# Refining an antibody on a bacterial sugar-transport protein

The target is the lactose/cellobiose-specific IIB subunit of a PTS sugar-uptake system, from the bacterium Anaerofustis stercorihominis. Proteins of this family relay phosphate to incoming sugar through a cysteine.

Target sequence: MSKHINIVVSCGTGMATSTIVEQEIKQILKEENINASIIKCSTMALDSNLENADVVFLSTNYKLPDTVKWMSVFSLISGINEDEERDKIRKLLHEVSDS

The binder is an antibody Fv, a heavy-chain and a light-chain variable domain. Residues are numbered sequentially along each chain.

Starting binder: VH: QVQLVQSGAEVKKPGASVKVSCKASGYTSSNLIINWVRQAPGQGLEWMGWISFRRGLTNYAQKVQGRVTMTADTSTSTAYMDLRSLRSDDTAVYYCAREFFDPGSDEEYTMDVWGQGTTVTVSS VL: DIVMTQTPLSLSVTPGQPASISCKSSQSVLEKNEFIEPYWYLQKPGQPPQLLIYEISKRFSGVPDRFSGSGSGTDFTLKISRVEAEDVGIYYCMQTDDSSMTFGQGTKVEIK

Predicted structure:
């Protein structure tokens, strides 16, 4: 049974892109019946939000510690290889939720 | 390079609607995002919202929520802003401006390219 | 919504002299687990706005190095080290958060 997970979404300083990513992730969470909270932050605020993050979704090249589960979500903005990348997102979310 | 070209000036009566267009040229538009910003005479800039072309997602400023509809035509790279139930205080220049994002260079900034503006006058 | 307050609202400068414009946000976004990084725009007479500074201090392509941005927390500053005639116009700071974009009231800069 899935546990509540804490998701951080970080895009650059553009708010349209982070809002788009958030809305797409919310749709996936609903489809997969996963209980989660989402926090959006800029790259500059990312380090202060990592302590409680179960998974981080990025659209930038920011480097994260090996201890953090993360994935690029540029595909949700660009549409390139979106179906494959959405499947990877679903897998990662279940991995985190089911552990 | 990228240019945003807007439709011409409009004169409207209170209670009417106006639809302003913003056509992007020199750009492949599948992931284009367009902001709308207005400026009343002698006043500052006021953000109205944005539209993403790819999925038609929109985000509207609270002040215009319920009166504005933003749409996009991907085949013509054109964004539209429809403002309904016009009032005299909707008299303004309406600008479109793009959102920029390049994951290759990791650069992101907003409203780097602006349209020329569309004057909308609401008077009885 | 976050309010952006600019001071001064009007500035008259002798050519070649410095100018400084302050922009203060009503809230630190760090309290909301976000970090707001203001933008600066110049609107020359009869023109649409143009981007000068993004992410507090980064100059947009083609912007002269006499323009610099700085600040942290709630307090941000645009400086023009030597004002030139082409710098006349209205300067806006703008902040973005996760749901909205908010401009300051504008600062009119003119040559004396």
């Amino acid at each position: 049974m899935s546990k509540h997970i804490n998701i951080v979404v970080s895009c650059g300083t553009g708010m349209a892109t982070s809002t788009i990513v958030e809305q797409e992730i919310k749709q996936i969470l609903k489809e997969e019946n996963i209980n989660a909270s989402i926090i959006k932050c800029s790259t500059m605020a990312l380090d202060s939000n990592l302590e409680n993050a179960d998974v981080v979704f990025l659209s930038t090249n920011y480097k994260l510690p090996d201890t953090v589960k993360w994935m690029s979500v540029f595909s949700l903005i660009s549409g390139i290889n979106e179906d494959e990348e959405r499947d990877k997102i679903r897998k990662l979310l279940h991995e985190v939720s089911d552990s | 390079q990228v240019q945003l070209v807007q439709s011409g000036a409009e004169v409207k009566k209170p209670g009417a609607s106006v639809k302003v267009s913003c056509k992007a040229s020199g750009y492949t538009s599948s992931n284009l995002i367009i902001n709308w910003v207005r400026q009343a005479p002698g006043q500052g800039l006021e953000w109205m919202g944005w539209i993403s072309f790819r999925r038609g997602l929109t985000n509207y400023a609270q002040k215009v929520q319920g009166r504005v509809t933003m749409t996009a035509d991907t085949s013509t790279s054109t964004a539209y802003m429809d403002l309904r139930s016009l009032r005299s205080d909707d008299t303004a220049v309406y600008y479109c401006a793009r959102e920029f994002f390049d994951p290759g260079s990791d650069e992101e900034y907003t409203m780097d390219v602006w349209g020329q503006g569309t004057t909308v006058t609401v008077s009885s | 919504d976050i309010v952006m307050t600019q001071t001064p609202l009007s500035l008259s400068v002798t050519p070649g002299q410095p100018a400084s414009i302050s922009c203060k946000s009503s809230q630190s976004v760090l309290e909301k687990n976000e970090f707001i990084e203001p933008y600066w725009y110049l609107q020359k007479p009869g023109q649409p706005p143009q981007l000068l500074i993004y992410e507090i201090s980064k100059r947009f392509s083609g912007v002269p190095d006499r323009f610099s941005g700085s600040g942290s927390g709630t307090d941000f500053t645009l400086k023009i080290s030597r004002v030139e005639a082409e710098d006349v116009g209205i300067y806006y700071c703008m902040q973005t958060d996760d749901s909205s974009m908010t401009f300051g009231q504008g600062t009119k800069v003119e040559i004396k």

No binding was ever measured here: the structures and every effect on affinity are a model's predictions.

## The site on the target

The site centers on the target's loop C11 to M15 and the helix that follows, where A16, T19 and I20 face the binder. On one side lie the strand residue K40 and the polar S42 and T43, with M44 beside them. On the other are the loop S59 to N61 and a helix carrying F74, L76, I77 and S78. Charged E24, E82 and R86 sit at the edge. In the starting model the heavy chain covered the helices, while the light chain covered T13, M15 and K40.

## CDR-H2 and the light-chain rim

The first round paired heavy-chain S52T with light-chain Y39M. S52, in CDR-H2, packed on the target's I20; Y39, in CDR-L1, hydrogen-bonded to T13. Within the binder, the S52T/Y39M change was predicted not to alter its affinity for the target, so the starting design remained the reference. T52 still packed on I20, while M39 made no lasting contact. Methionine cannot replace tyrosine's hydrogen bond, but that loss apparently cost little in this pairing.

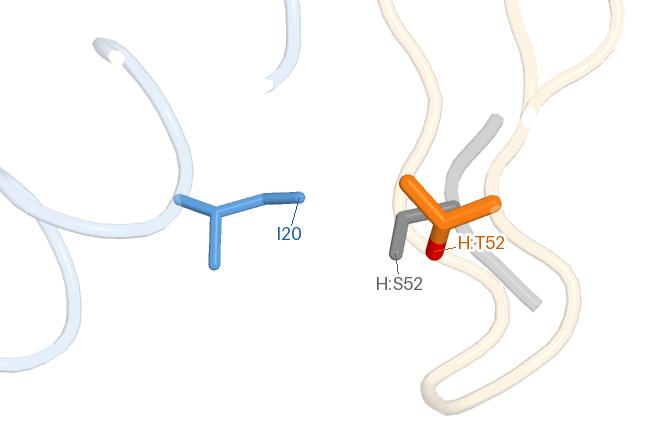
Heavy-chain S52T beside the target's I20, with the old side chain in gray, the new one in orange and the target in blue. In every panel, a dashed line is a polar contact in that particular model; a bond that most other predictions lack is treated as absent in the text.

The next round combined light-chain Y39G with light-chain E55W. Y39 again started with its hydrogen bond to T13, and E55, in CDR-L2, packed on the same residue. Predicted binding affinity following Y39G/E55W turned out unchanged, and the reference stayed. G39 touched nothing, while W55 packed on G12 instead of T13. The large aromatic ring may have made up for what glycine gave away, though the pair cannot show this.

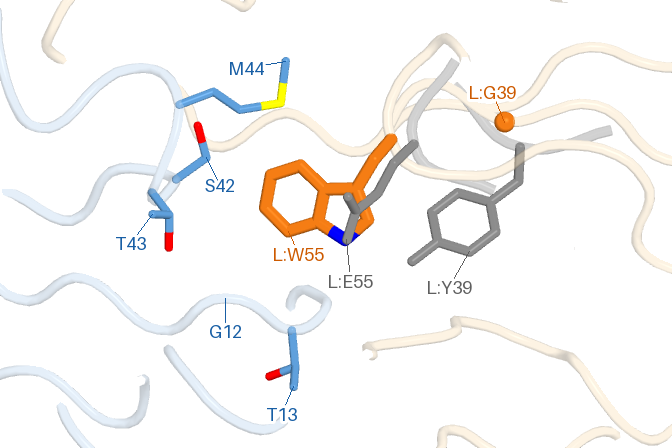
Light-chain Y39G and E55W near the target's G12, T13, S42, T43 and M44.

## CDR-L3 beside K40

Light-chain D98G was a single mutation in CDR-L3. D98 held the target's K40 twice, through a salt bridge and a backbone hydrogen bond. D98G in the binder, when compared with the reference, produced tighter predicted binding, and it was carried forward as the new reference. G98 gave up K40, but its backbone now paired with the backbone of G14 and hydrogen-bonded to T19. Heavy-chain E99 also gained hydrogen bonds to the backbone of A16 and T17. Glycine's small size probably let the loop sit close enough for these contacts, which seem to outweigh one salt bridge.

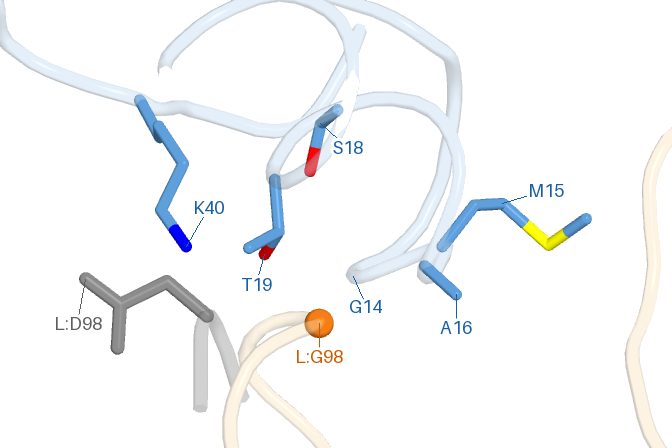
Light-chain D98G among the target's G14, M15, A16, S18, T19 and K40.

## The heavy-chain loops

Heavy-chain S105D changed the CDR-H3 residue that grazed the target's N61. With S105D tried, binding to the target held steady, per the model, and the reference was kept. D105 made no lasting contact. An acid simply had no positively charged partner among the contacts here, which fits a neutral result.

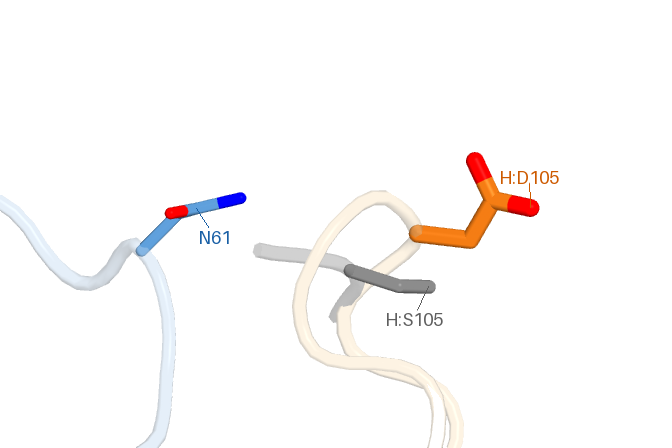
Heavy-chain S105D next to the target's N61.

Heavy-chain E108D shortened an acidic side chain, also in CDR-H3. E108 packed on the target's M15 and hydrogen-bonded to S59. Modeling suggested that, upon E108D, the binder retained its affinity for the target; the reference did not change. D108 still packed on M15 but lost the bond to S59, perhaps because its side chain is shorter. That bond alone appeared dispensable.

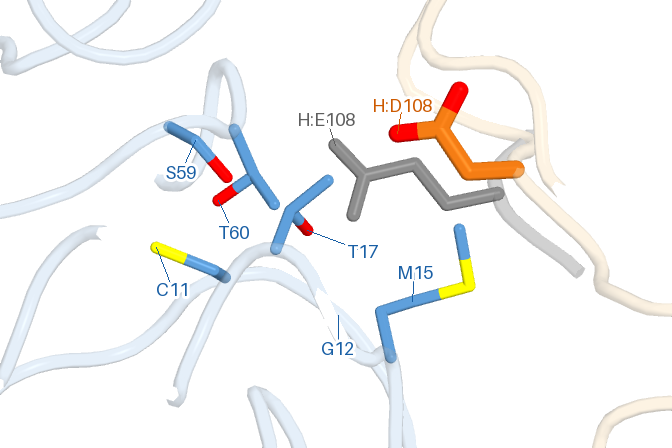
Heavy-chain E108D near the target's C11, G12, M15, T17, S59 and T60.

Heavy-chain I33P altered a CDR-H1 residue that packed on the target's I20. Within the binder, the I33P change was not expected to alter its affinity for the target, so I33 stayed in the reference. P33 packed on A16 instead. Both side chains are nonpolar and suit this greasy patch of helix, which may be why the swap was tolerated.

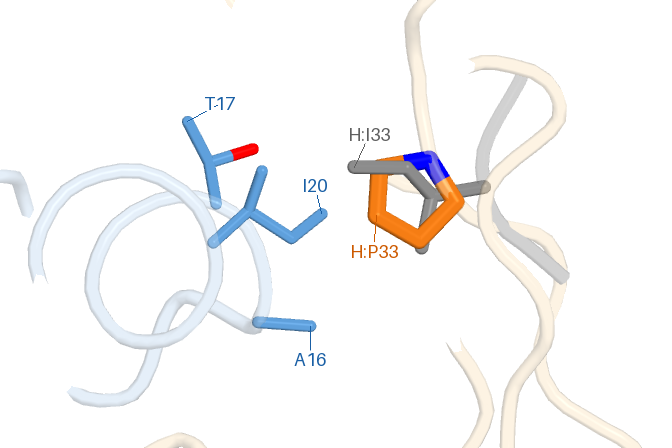
Heavy-chain I33P over the target's A16, T17 and I20.

## Light-chain position 98

Light-chain G98Q put a longer polar side chain where G98 paired with the backbone of G14 and hydrogen-bonded to T19. Predicted binding affinity following G98Q turned out lower, and G98 was kept. Q98 packed on K40, and its backbone bonded to T19 and K40, but the pairing with G14 was gone. So were heavy-chain E99's contacts with M15, A16 and T17. The added bulk probably prevented the closer fit that glycine allowed.

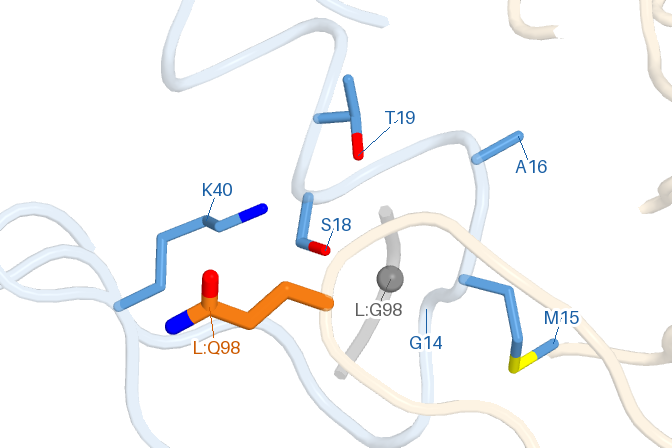
Light-chain G98Q among the target's G14, M15, A16, S18, T19 and K40.

The following round joined light-chain G98K to light-chain Y39A. Y39 now only grazed T13 and M15, while G98 held G14 and T19 as before. G98K/Y39A in the binder, when compared with the reference, produced looser predicted binding, and neither mutation was kept. The whole pose shifted, A39 touched nothing, and K98 merely brushed M15, T19 and K40. Placing a lysine near the target's own K40 brings like charges together, a plausible part of the loss.

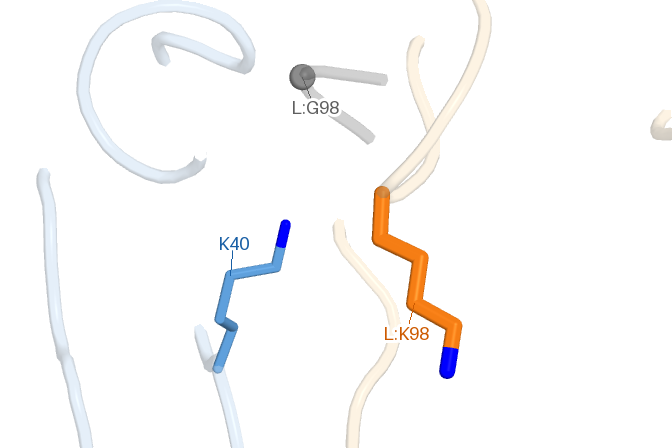
Light-chain G98K near the target's K40, with the old binder laid onto the new pose.

Light-chain G98I came next, together with light-chain S99A. G98 had the same two backbone contacts, and neighboring S99 lightly touched T19 and K40. With G98I/S99A tried, binding to the target dropped, per the model, so the reference stood. I98 packed on K40 but lost both backbone contacts, and A99 reached nothing. A bulky nonpolar side chain against a lysine looks like a poor exchange, although the share due to S99A is unknown.

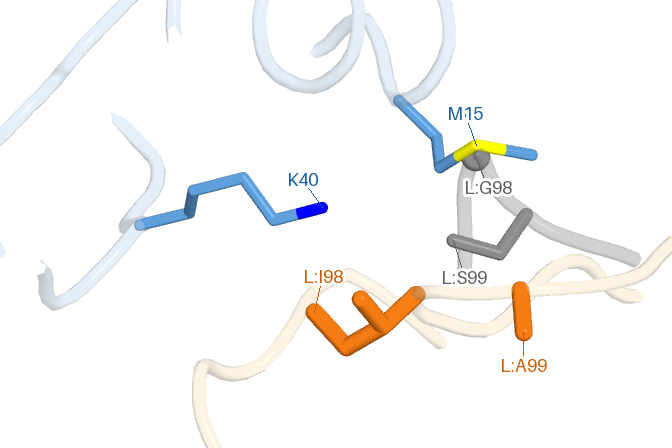
Light-chain G98I and S99A near the target's M15 and K40, with the old binder laid onto the new pose.

G98I was then tested with a different partner, light-chain Y39H. The old contacts were those already described: G98 on G14 and T19, Y39 grazing T13 and M15. Modeling suggested that, upon G98I/Y39H, the binder lost affinity for the target, and the reference was retained. I98 again packed on K40 without the backbone contacts, and H39 touched nothing. Across the chain boundary, heavy-chain R54 also let go of L76, I77 and G79. Isoleucine's bulk at position 98 is again the likelier problem, but the pair leaves this unproven.

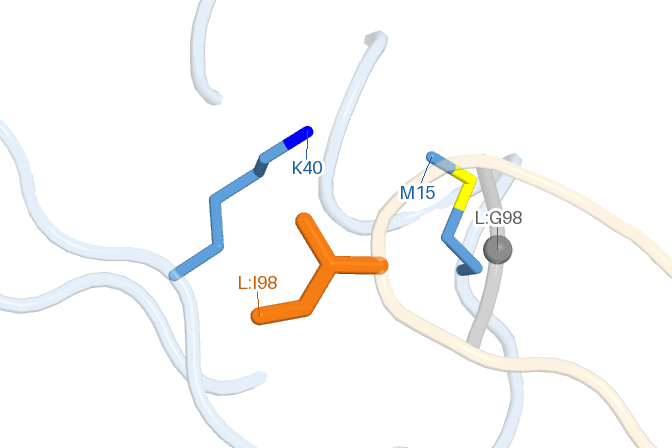
Light-chain G98I near the target's M15 and K40, with the old binder laid onto the new pose.

## CDR-H2 at the charged edge

Heavy-chain R54Y replaced a busy CDR-H2 residue. R54 formed a salt bridge with the target's E82, hydrogen-bonded to the backbone of L76 and I77, and packed on S78 and G79. Within the binder, the R54Y change was predicted to leave its affinity for the target unaltered, and R54 stayed. Y54 hydrogen-bonded to E82 and R86 and packed on I20, E24, L76 and E82. Tyrosine combines a polar hydroxyl with an aromatic ring, which may have compensated for the missing charge.

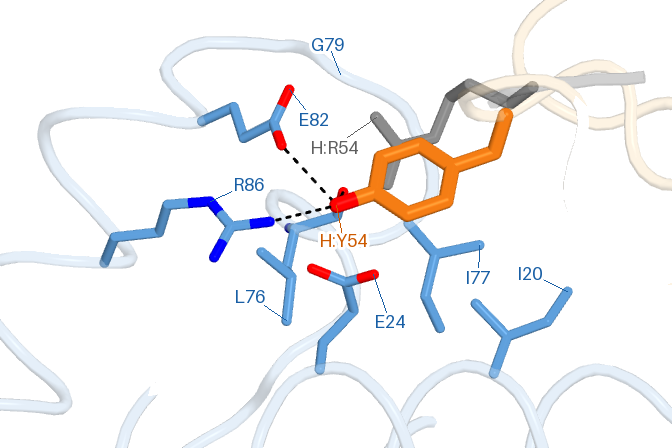
Heavy-chain R54Y among the target's I20, E24, L76, I77, G79, E82 and R86.

## CDR-H3 and its neighbors

Heavy-chain P103S was paired with light-chain D97N. P103, in CDR-H3, packed on the target's F74; D97, in CDR-L3, made a backbone hydrogen bond to K40. Predicted binding affinity following P103S/D97N turned out higher, and both mutations entered the new reference. Yet S103 still packed on F74, and N97 kept the same backbone bond. Heavy-chain F101 gained packing on M15 and E108 on T60, but these contacts do not clearly explain the gain or say which mutation mattered.

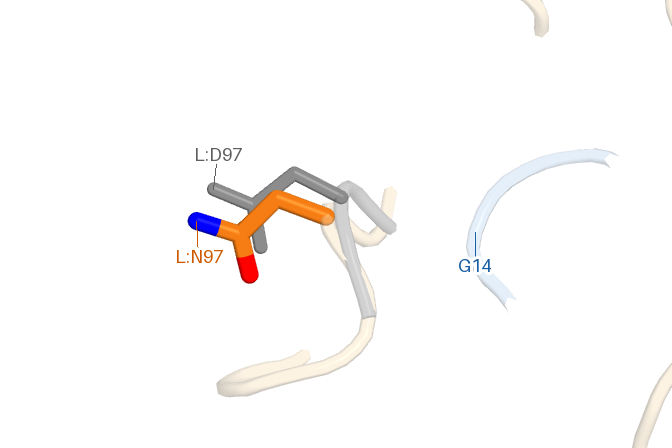
Light-chain D97N near the target's G14.

Heavy-chain N31Y and heavy-chain D102P were introduced together. N31, in CDR-H1, brushed the target's I77 and S78, and D102, in CDR-H3, brushed F74. N31Y/D102P in the binder, when compared with the reference, produced tighter predicted binding, and both were carried forward. Y31 packed on F74 and S78, P102 still only brushed F74, and the backbone of S105 now paired with that of N61. An aromatic ring suits the neighborhood of F74, so Y31 probably helped, but the two mutations were never separated.

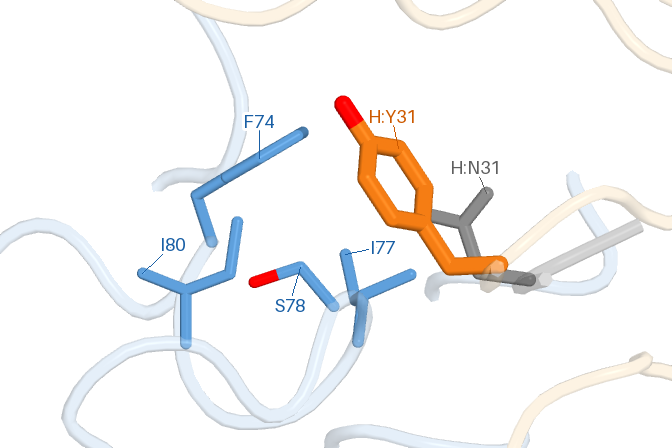
Heavy-chain N31Y near the target's F74, I77, S78 and I80.

## CDR-L1 between T13 and K40

Light-chain E37V removed an acid that hydrogen-bonded to the target's T13 and S42 and packed on T13 and M44. With E37V tried, binding to the target dropped sharply, per the model, and E37 was kept. V37 still packed on T13 but could not form either hydrogen bond. Light-chain E55 lost its own bond to T13 as well. A nonpolar side chain cannot satisfy this polar spot, the likely reason for so large a loss from one mutation.

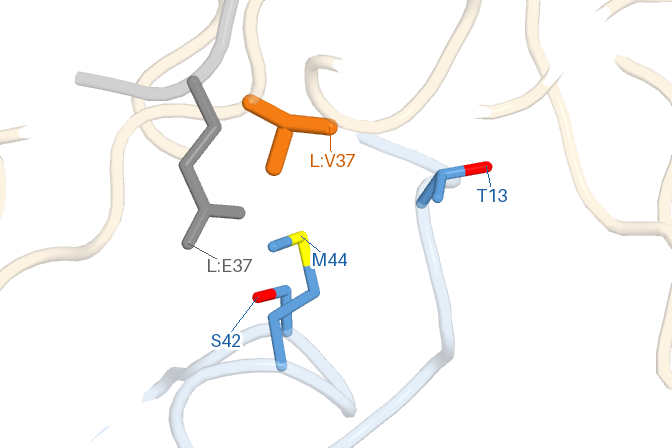
Light-chain E37V near the target's T13, S42 and M44.

Heavy-chain S105D returned, now with light-chain E34K. The backbone of S105 was paired with that of N61, and E34, in CDR-L1, packed on K40. Modeling suggested that, upon S105D/E34K, the binder lost affinity for the target, so neither was adopted. D105 only brushed N61, and K34 made no lasting contact. Swapping an acid for a lysine beside K40 exchanges attraction for repulsion, a reasonable suspect, though the lost pairing at N61 may have contributed.

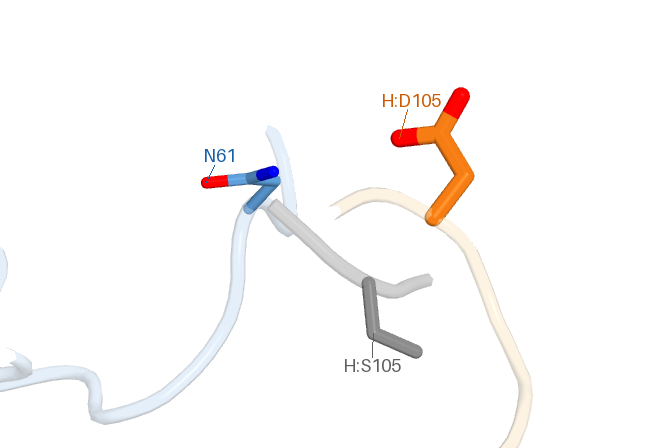
Heavy-chain S105D next to the target's N61.

The best design overall was therefore the reference carrying heavy-chain N31Y, D102P and P103S with light-chain D97N and D98G. Its predicted affinity was far better than the starting design's, and the model was confident in its pose.

Best design: VH: QVQLVQSGAEVKKPGASVKVSCKASGYTSSYLIINWVRQAPGQGLEWMGWISFRRGLTNYAQKVQGRVTMTADTSTSTAYMDLRSLRSDDTAVYYCAREFFPSGSDEEYTMDVWGQGTTVTVSS VL: DIVMTQTPLSLSVTPGQPASISCKSSQSVLEKNEFIEPYWYLQKPGQPPQLLIYEISKRFSGVPDRFSGSGSGTDFTLKISRVEAEDVGIYYCMQTNGSSMTFGQGTKVEIK

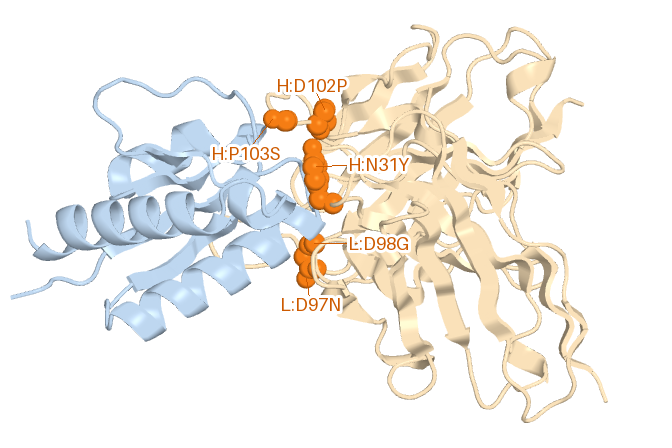
The whole final complex, target in pale blue and binder in pale orange, with the side chains that differ from the start as orange spheres.

## What this target wants from a binder

The predictions favored a light chain that comes close to the loop at G14. Glycine at light-chain 98 did best there: aspartate was weaker despite its salt bridge to K40, and glutamine, lysine and isoleucine all fared worse, the last two only in pairs. Bulk at this position is best avoided.

They also favored an acid at light-chain 37, able to hydrogen-bond to T13 and S42; a nonpolar replacement was the costliest change seen. Near K40, light-chain 34 probably should not be positive, though that rests on a paired test. Light-chain 39 looked more forgiving, since methionine and glycine were tolerated in combinations.

On the heavy chain, an aromatic residue at 31 is a promising match for F74 and S78, with credit shared with D102P. Position 33 needs a modest nonpolar side chain over A16 and I20. Position 54 accepts either arginine or tyrosine, both able to engage E82, and position 108 accepts either acid. At 105, serine is the safer choice: aspartate was neutral alone and part of a losing pair once the backbone there had paired with N61. The benefit of P103S with D97N remains unexplained, so it is better reused as a pair than turned into a rule.